Student: An asparagine on one strand of the target meets CDR2 and CDR3 of our nanobody. The target is a helix-turn-helix transcriptional regulator from Chitinophagaceae: MYHAPLFICMKKRKPTKEDVRYLQDTLYVIGGKWRFLIMLSLAQGNNRFSDLKRSIAGITARTLSRELKALELNGIVIREMNNHDNTPDYNITIYCNSFDPVIQSMIDWGKQHRQNLKEAAKRTAAAKALSQPALTRTKKPR

The starting nanobody is: QVQLVESGGGLVQAEGSLRLSCLVSGDVKDLYDIGWYRQAPGKQREFVARILGENMKFYADSVRGRFTISKDNSKKTLYLQMGSLQPEDTAVYYCRLTLERSYWGQGTQVTVSS

Co-folded model of the target and the binder:
Amino acid sequence: MYHAPLFICMKKRKPTKEDVRYLQDTLYVIGGKWRFLIMLSLAQGNNRFSDLKRSIAGITARTLSRELKALELNGIVIREMNNHDNTPDYNITIYCNSFDPVIQSMIDWGKQHRQNLKEAAKRTAAAKALSQPALTRTKKPR
Amino acid sequence: QVQLVESGGGLVQAEGSLRLSCLVSGDVKDLYDIGWYRQAPGKQREFVARILGENMKFYADSVRGRFTISKDNSKKTLYLQMGSLQPEDTAVYYCRLTLERSYWGQGTQVTVSS
């Protein structure tokens, strides 16, 4: 069940054909900008279609309906009819819990990436200041 | 067969407190996704609070700071400590456990009088 970590960018080991296939399966399930937001919103108790739509800025009803259908077909979301008012109720499934480590790793990486972009911007600004002709053209020995 | 039974409801004055319990029976090893919902007369059932995993707790805005959700996996019991109760908290409170599908209890009535 547990596999050795894949270090593509560090080149510690070459990805196997199976590694690539598993990654493609994962991307097929979680691809797009909305699916993680939907899963997180469901975790927060936004179980009605209207609650989900309101909680996710910029999503259209058509897009939300399509994404929920895809998540349902992949076993991530369950759709049930409310006995009392005949409206759909959505929730994450227990199978979706297997994504918790993946989601956490993505969040952690996103934090590091945003910090790296801030540091890179500082280096670029510093380098640009050093290249300004008026400041860098003072006569120095050698 | 999985069954959920709520208890602890009743009549209480505004600003009072109640503690609800939900006992889960059947072949259930872990209360991984379990929570409380409520339905007031003439309204749709609404989310109150849930526990996801070991200790991730979520609350509806209307109850945050007044209600505390907790569970005891060894006793297969979910709790809801309700404080600073208001008349608008009057509803039937339902326990929900999500596995391959949702399992619901029969509900317990909470009535908050002014």

How do they fit together?

Tutor: That asparagine is target N91, touched by binder R50, R96 and T98. Numbering is sequential along each chain, not by an antibody scheme. All structures and changes in binding here are computed, with none measured.

Student: What does the swap D33->P do in the binder?

Tutor: Predicted binding is reduced. In CDR1, D33 grazes target N91 and I92; with proline, the binder has no reliable placement. Proline may constrain the loop awkwardly.

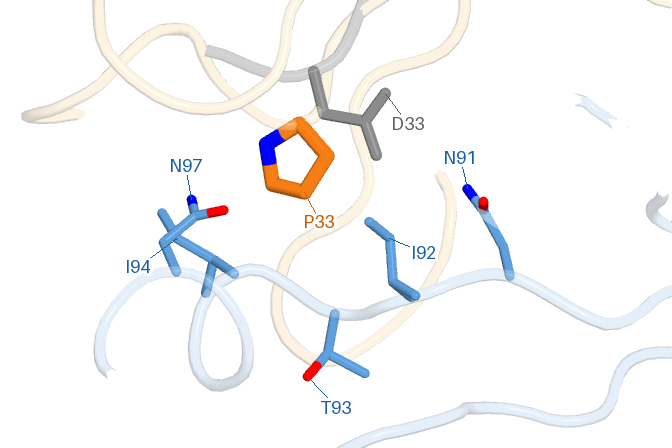
D33->P near target N91, I92 and N97, with the old side chain gray, the new one orange and target residues blue. The close-ups each come from a single predicted structure, whose polar contacts are dashed; the text follows the consensus of the predictions, so the two can differ.

Student: And F58->R?

Tutor: It is a predicted loss. F58 in CDR2 rests against target A43 and Q44, and arginine leaves the pose uncertain. A flat ring probably covers this patch better than a flexible, charged chain.

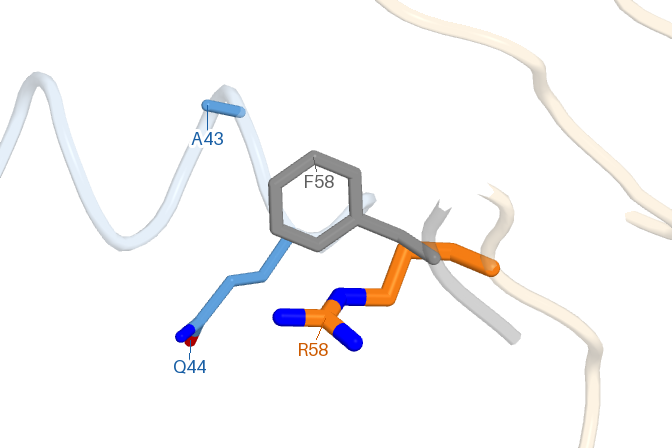
F58->R beside target A43 and Q44.

Student: What about L52->F?

Tutor: That design is a poorer predicted binder. L52 in CDR2 nestles against target A43 and I92. Phenylalanine gives no dependable pose, perhaps because it is too bulky.

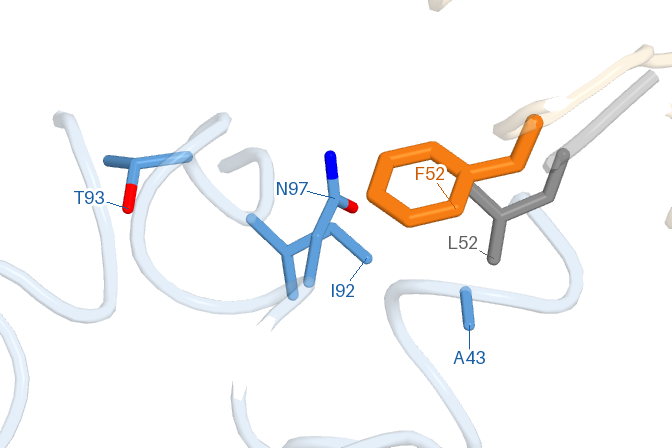
L52->F near target A43, I92 and N97.

Student: How does Y32->W + R96->H + L99->F fare?

Tutor: Predicted binding is weaker, with no clear pose. Binder Y32 touches target N97 and hydrogen-bonds to D100. In CDR3, R96 forms salt bridges with target E80 and D89, while L99 brushes target T93 and I94. Any of the swaps could be responsible.

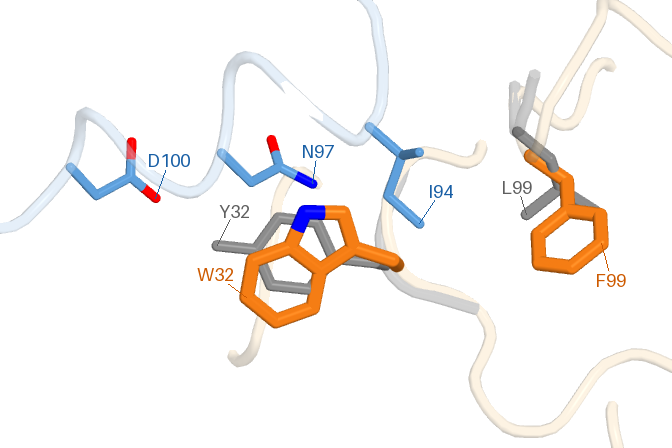
Y32->W and L99->F laid onto the earlier pose, near target I94, N97 and D100.

Student: And Y32->I + D33->Y?

Tutor: The pair is computed to be unfavorable, and its placement is doubtful. Isoleucine lacks the hydroxyl that reaches target D100, and the new tyrosine might crowd target N91 and I92.

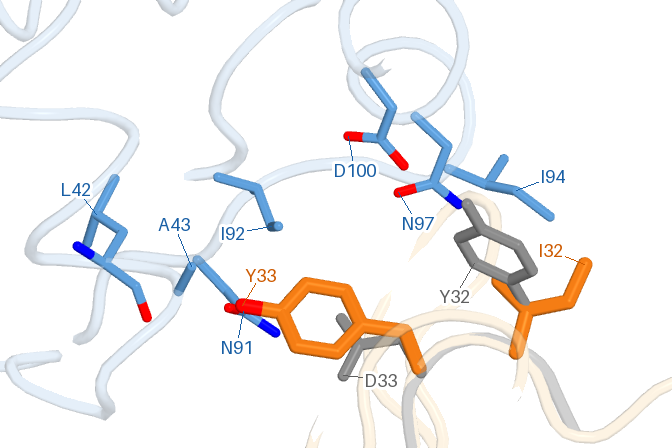
Y32->I + D33->Y laid onto the earlier pose, near target N91, I92, N97 and D100.

Student: What does R96->H do alone?

Tutor: Predicted binding is reduced. Arginine pairs with target E80 and D89 and leans on N91; histidine yields no trustworthy pose. Its ring may fit poorly here, so this doesn't establish that the salt bridges are needed.

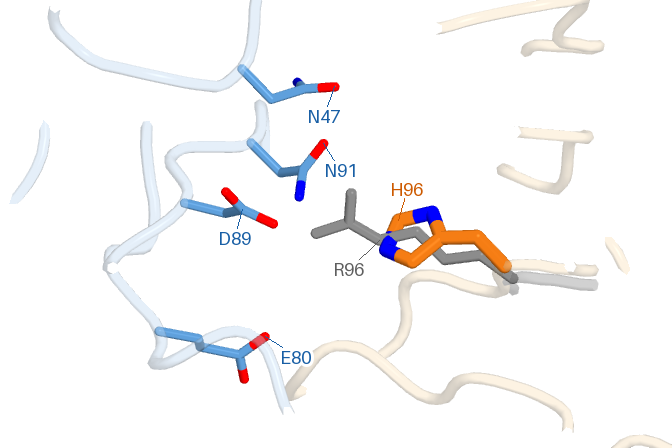
R96->H near target E80, D89 and N91.

Student: What about E54->K + M56->W?

Tutor: Predicted binding is improved, and this becomes the baseline, the design that further swaps build on. Neither old CDR2 residue steadily touches the target, nor does K54, while W56 just reaches target D100. Binder R45 loses its hydrogen bond to target N82. These contacts don't explain the gain.

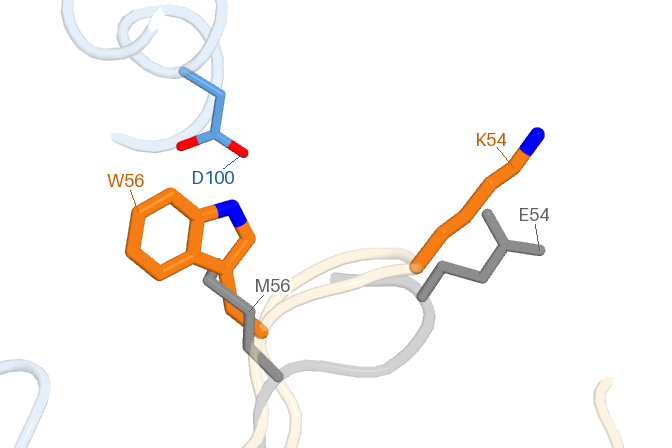
E54->K + M56->W with target D100.

Student: From there, Y32->L + R50->W + L52->V?

Tutor: A large predicted loss, without a settled pose. R50 in CDR2 hydrogen-bonds to target N91 and the backbone of L42 and A43, a network tryptophan is unlikely to reproduce. But binder Y32 and L52, lying against target N97 and I92 respectively, also change.

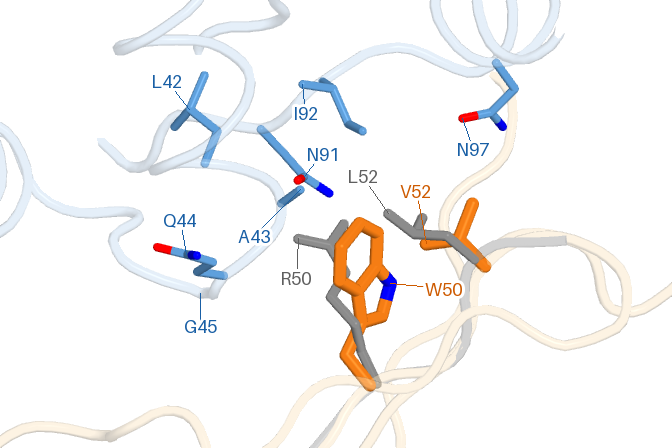
R50->W and L52->V laid onto the earlier pose, near target L42, A43, N91 and I92.

Student: And D33->E + E100->D + R101->N?

Tutor: Predicted binding is much weaker, and the pose is unreliable. Binder D33 only skims target N91 and I92; in CDR3, E100 skims target I78, and R101 target I78 and E80. Such light contacts leave the large drop unexplained.

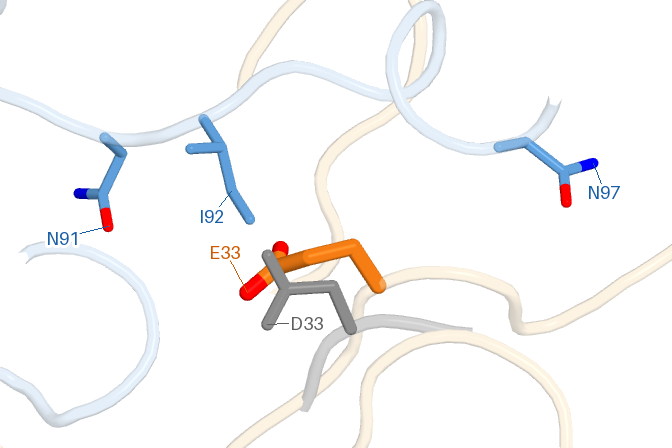
D33->E near target N91, I92 and N97.

Student: What happens with R50->Y?

Tutor: It makes a far poorer predicted binder, with no convincing placement. Arginine can donate hydrogen bonds in several directions, to the target's L42 and A43 backbone and to N91. Tyrosine's hydroxyl probably cannot replace that.

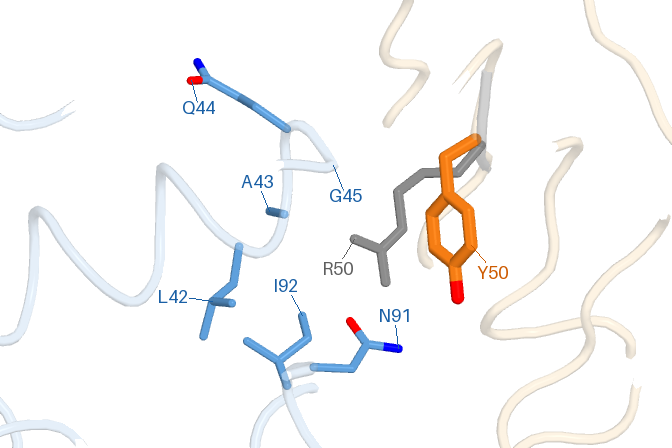
R50->Y laid onto the earlier pose, near target L42, A43 and N91.

Student: And E100->K?

Tutor: Predicted binding is essentially unchanged, so the baseline keeps E100. Either side chain merely brushes target I78, suggesting that charge matters little here.

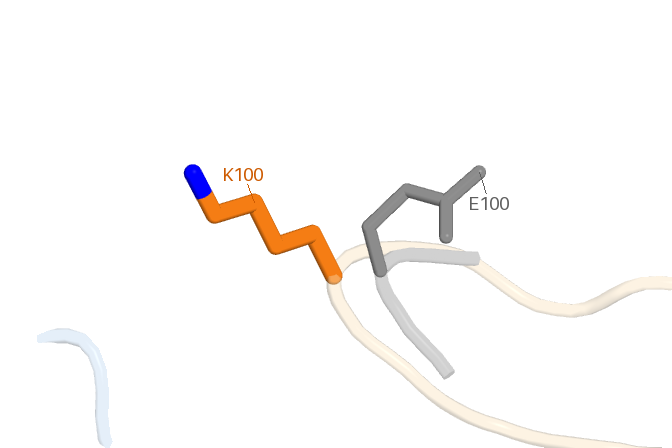
E100->K, with no target residue close enough to be drawn.

Student: How about R50->L?

Tutor: It is computed to be strongly unfavorable, leaving the pose in doubt. Leucine's side chain cannot hydrogen-bond to target L42, A43 or N91. Together with the tyrosine result, this suggests the spot needs arginine's reach and polar tip.

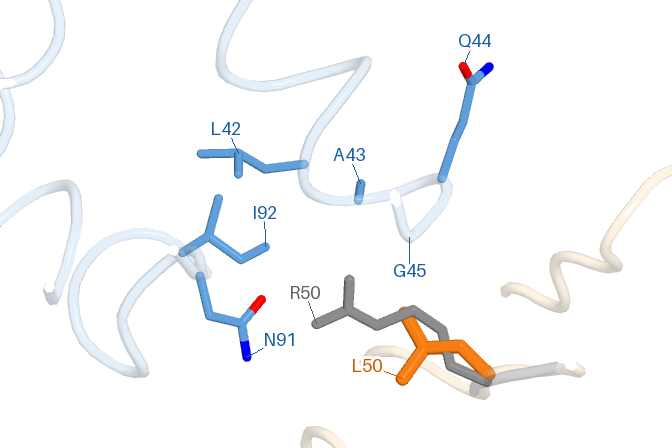
R50->L laid onto the earlier pose, near target L42, A43 and N91.

Student: What does L52->I give?

Tutor: A predicted gain, which carries forward. Leucine sits against target I92, whereas isoleucine lightly touches A43, I92, N97 and D100. Binder D33 gains a hydrogen bond to target N97 and binder R96 settles against target N91, though binder R50 loses its bond to the target's A43 backbone. Branching nearer the backbone may help neighboring residues fit.

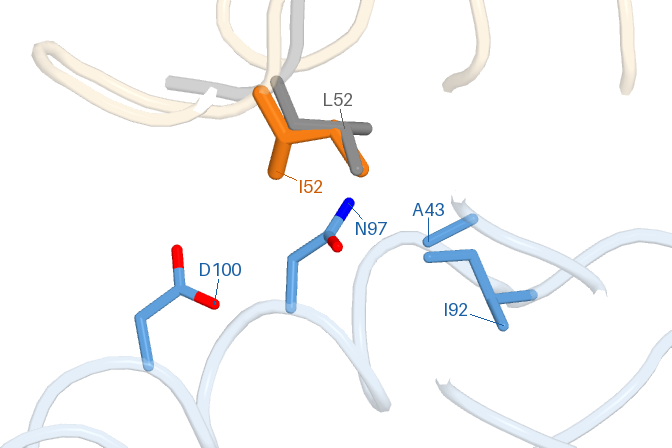
L52->I among target A43, I92, N97 and D100.

Student: And R96->S + L99->I?

Tutor: Predicted binding is greatly reduced, with no secure pose. Serine cannot keep the salt bridges to target E80 and D89, and isoleucine reshapes a residue that grazes target I94. This design alone cannot separate the effects.

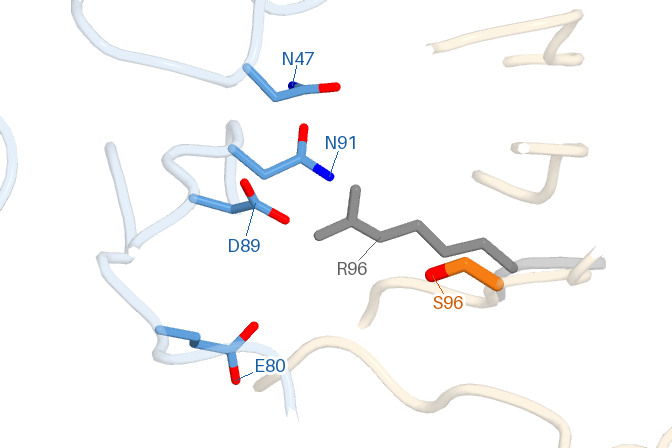
R96->S near target E80, D89 and N91.

Student: What about D33->N?

Tutor: Predicted binding is stronger, and N33 joins the baseline. It trades aspartate's hydrogen bond to target N97 for bonds to N91 and the I92 backbone, plausibly because an amide can donate as well as accept. Binder D30 now bonds to target N97, and binder Y32 lies against target C96 and bonds to its backbone.

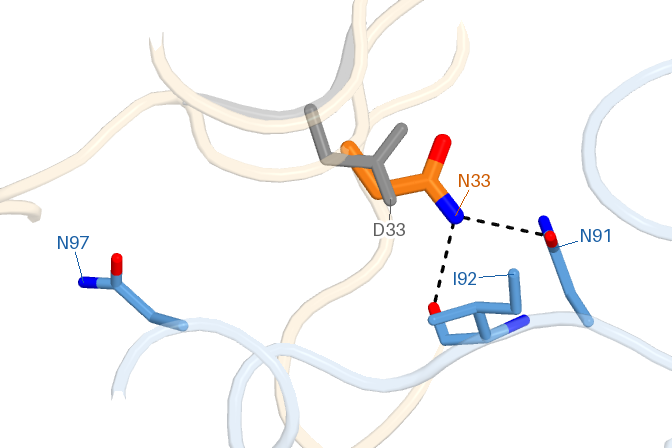
D33->N near target N91, I92 and N97.

Student: How does D30->I + R96->S + E100->D fare?

Tutor: It is a better predicted binder and becomes the baseline. In CDR1, position 30 exchanges its hydrogen bond to target N97 for nonpolar packing against target I94. Binder S96 has no steady contact, binder D100 still grazes target I78 and I94, and framework Q44 loses a hydrogen bond to target D85. The new packing may help, but no swap is isolated. The salt bridges are evidently dispensable here, casting some suspicion on L99->I earlier.

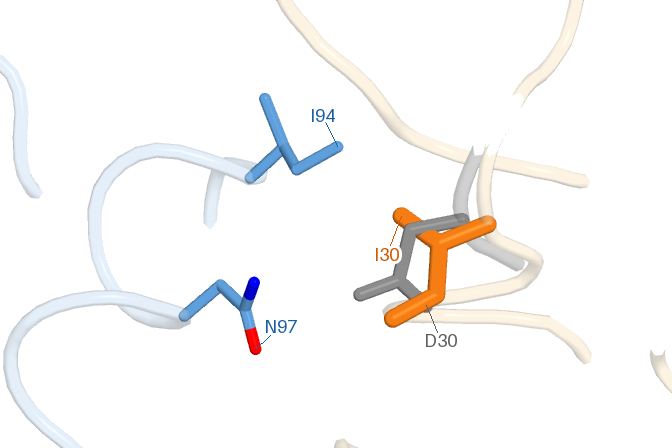
D30->I near target I94 and N97.

Student: And N33->I + W56->Y + S102->Y?

Tutor: That brings a large predicted loss and an uncertain pose. Isoleucine lacks the amide that bonds to target N91 and I92. Binder W56 rests on target I103, and S102 in CDR3 bonds to target E80 through both backbone and side chain. Tyrosine could disturb either contact, so the cause is unresolved.

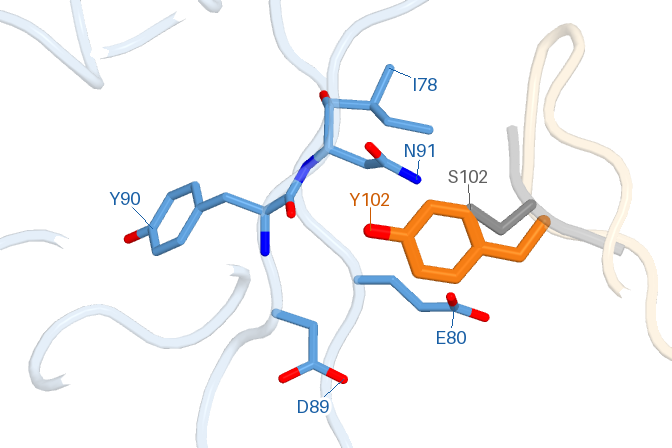
S102->Y near target I78, E80 and D89.

Student: What about I30->D + S96->R?

Tutor: Predicted binding is weaker, so the baseline stays. The hydrogen bond to target N97 and the salt bridges to E80 and D89 return, while binder I30's packing against target I94 goes. Those polar contacts may not repay the cost of shedding water, though the swaps are only compared as a pair.

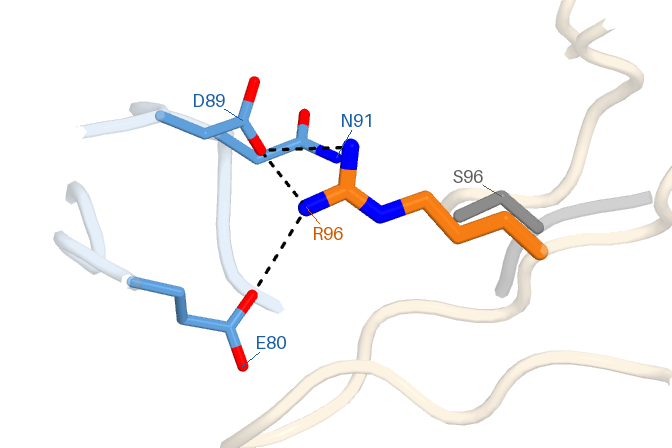
S96->R near target E80, D89 and N91.

Student: Which design is best overall?

Tutor: The one carrying D30->I + D33->N + L52->I + E54->K + M56->W + R96->S + E100->D. It is a far better predicted binder than the start, with a confidently modelled interface: QVQLVESGGGLVQAEGSLRLSCLVSGDVKILYNIGWYRQAPGKQREFVARIIGKNWKFYADSVRGRFTISKDNSKKTLYLQMGSLQPEDTAVYYCSLTLDRSYWGQGTQVTVSS

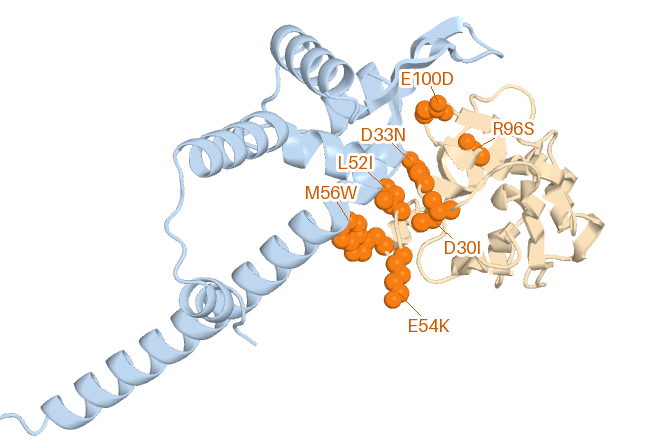
The final complex, target pale blue and binder pale orange, with side chains that differ from the start as orange spheres.

Student: So what does this target want from a binder?

Tutor: The predictions favor hydrogen-bond donors around target N91 and the nearby backbone. Binder R50 bonds to target L42, A43, N47 and N91, and binder N33 to target N91 and I92. Beside them, the predictions favor isoleucine at binder position 52 and phenylalanine at 58, both against target A43. Single swaps support each of these choices.

Less directly, they favor nonpolar and aromatic side chains along the target's helical surface: binder I30 and L99 on target I94, binder Y32 across target T93, I94, C96, N97 and D100, and binder W56 on target I103. Binder T98 and S102 supply small hydroxyl groups to target N91 and E80, respectively. Framework Y37, Q44, R45 and F47 also make contact, but are never varied.

The swaps to avoid in the binder are tyrosine or leucine at 50, proline at 33, phenylalanine at 52, arginine at 58 and histidine at 96. Charge pairing alone is a poor guide: the predictions prefer I30 with S96 over D30 with R96, despite the lost salt bridges.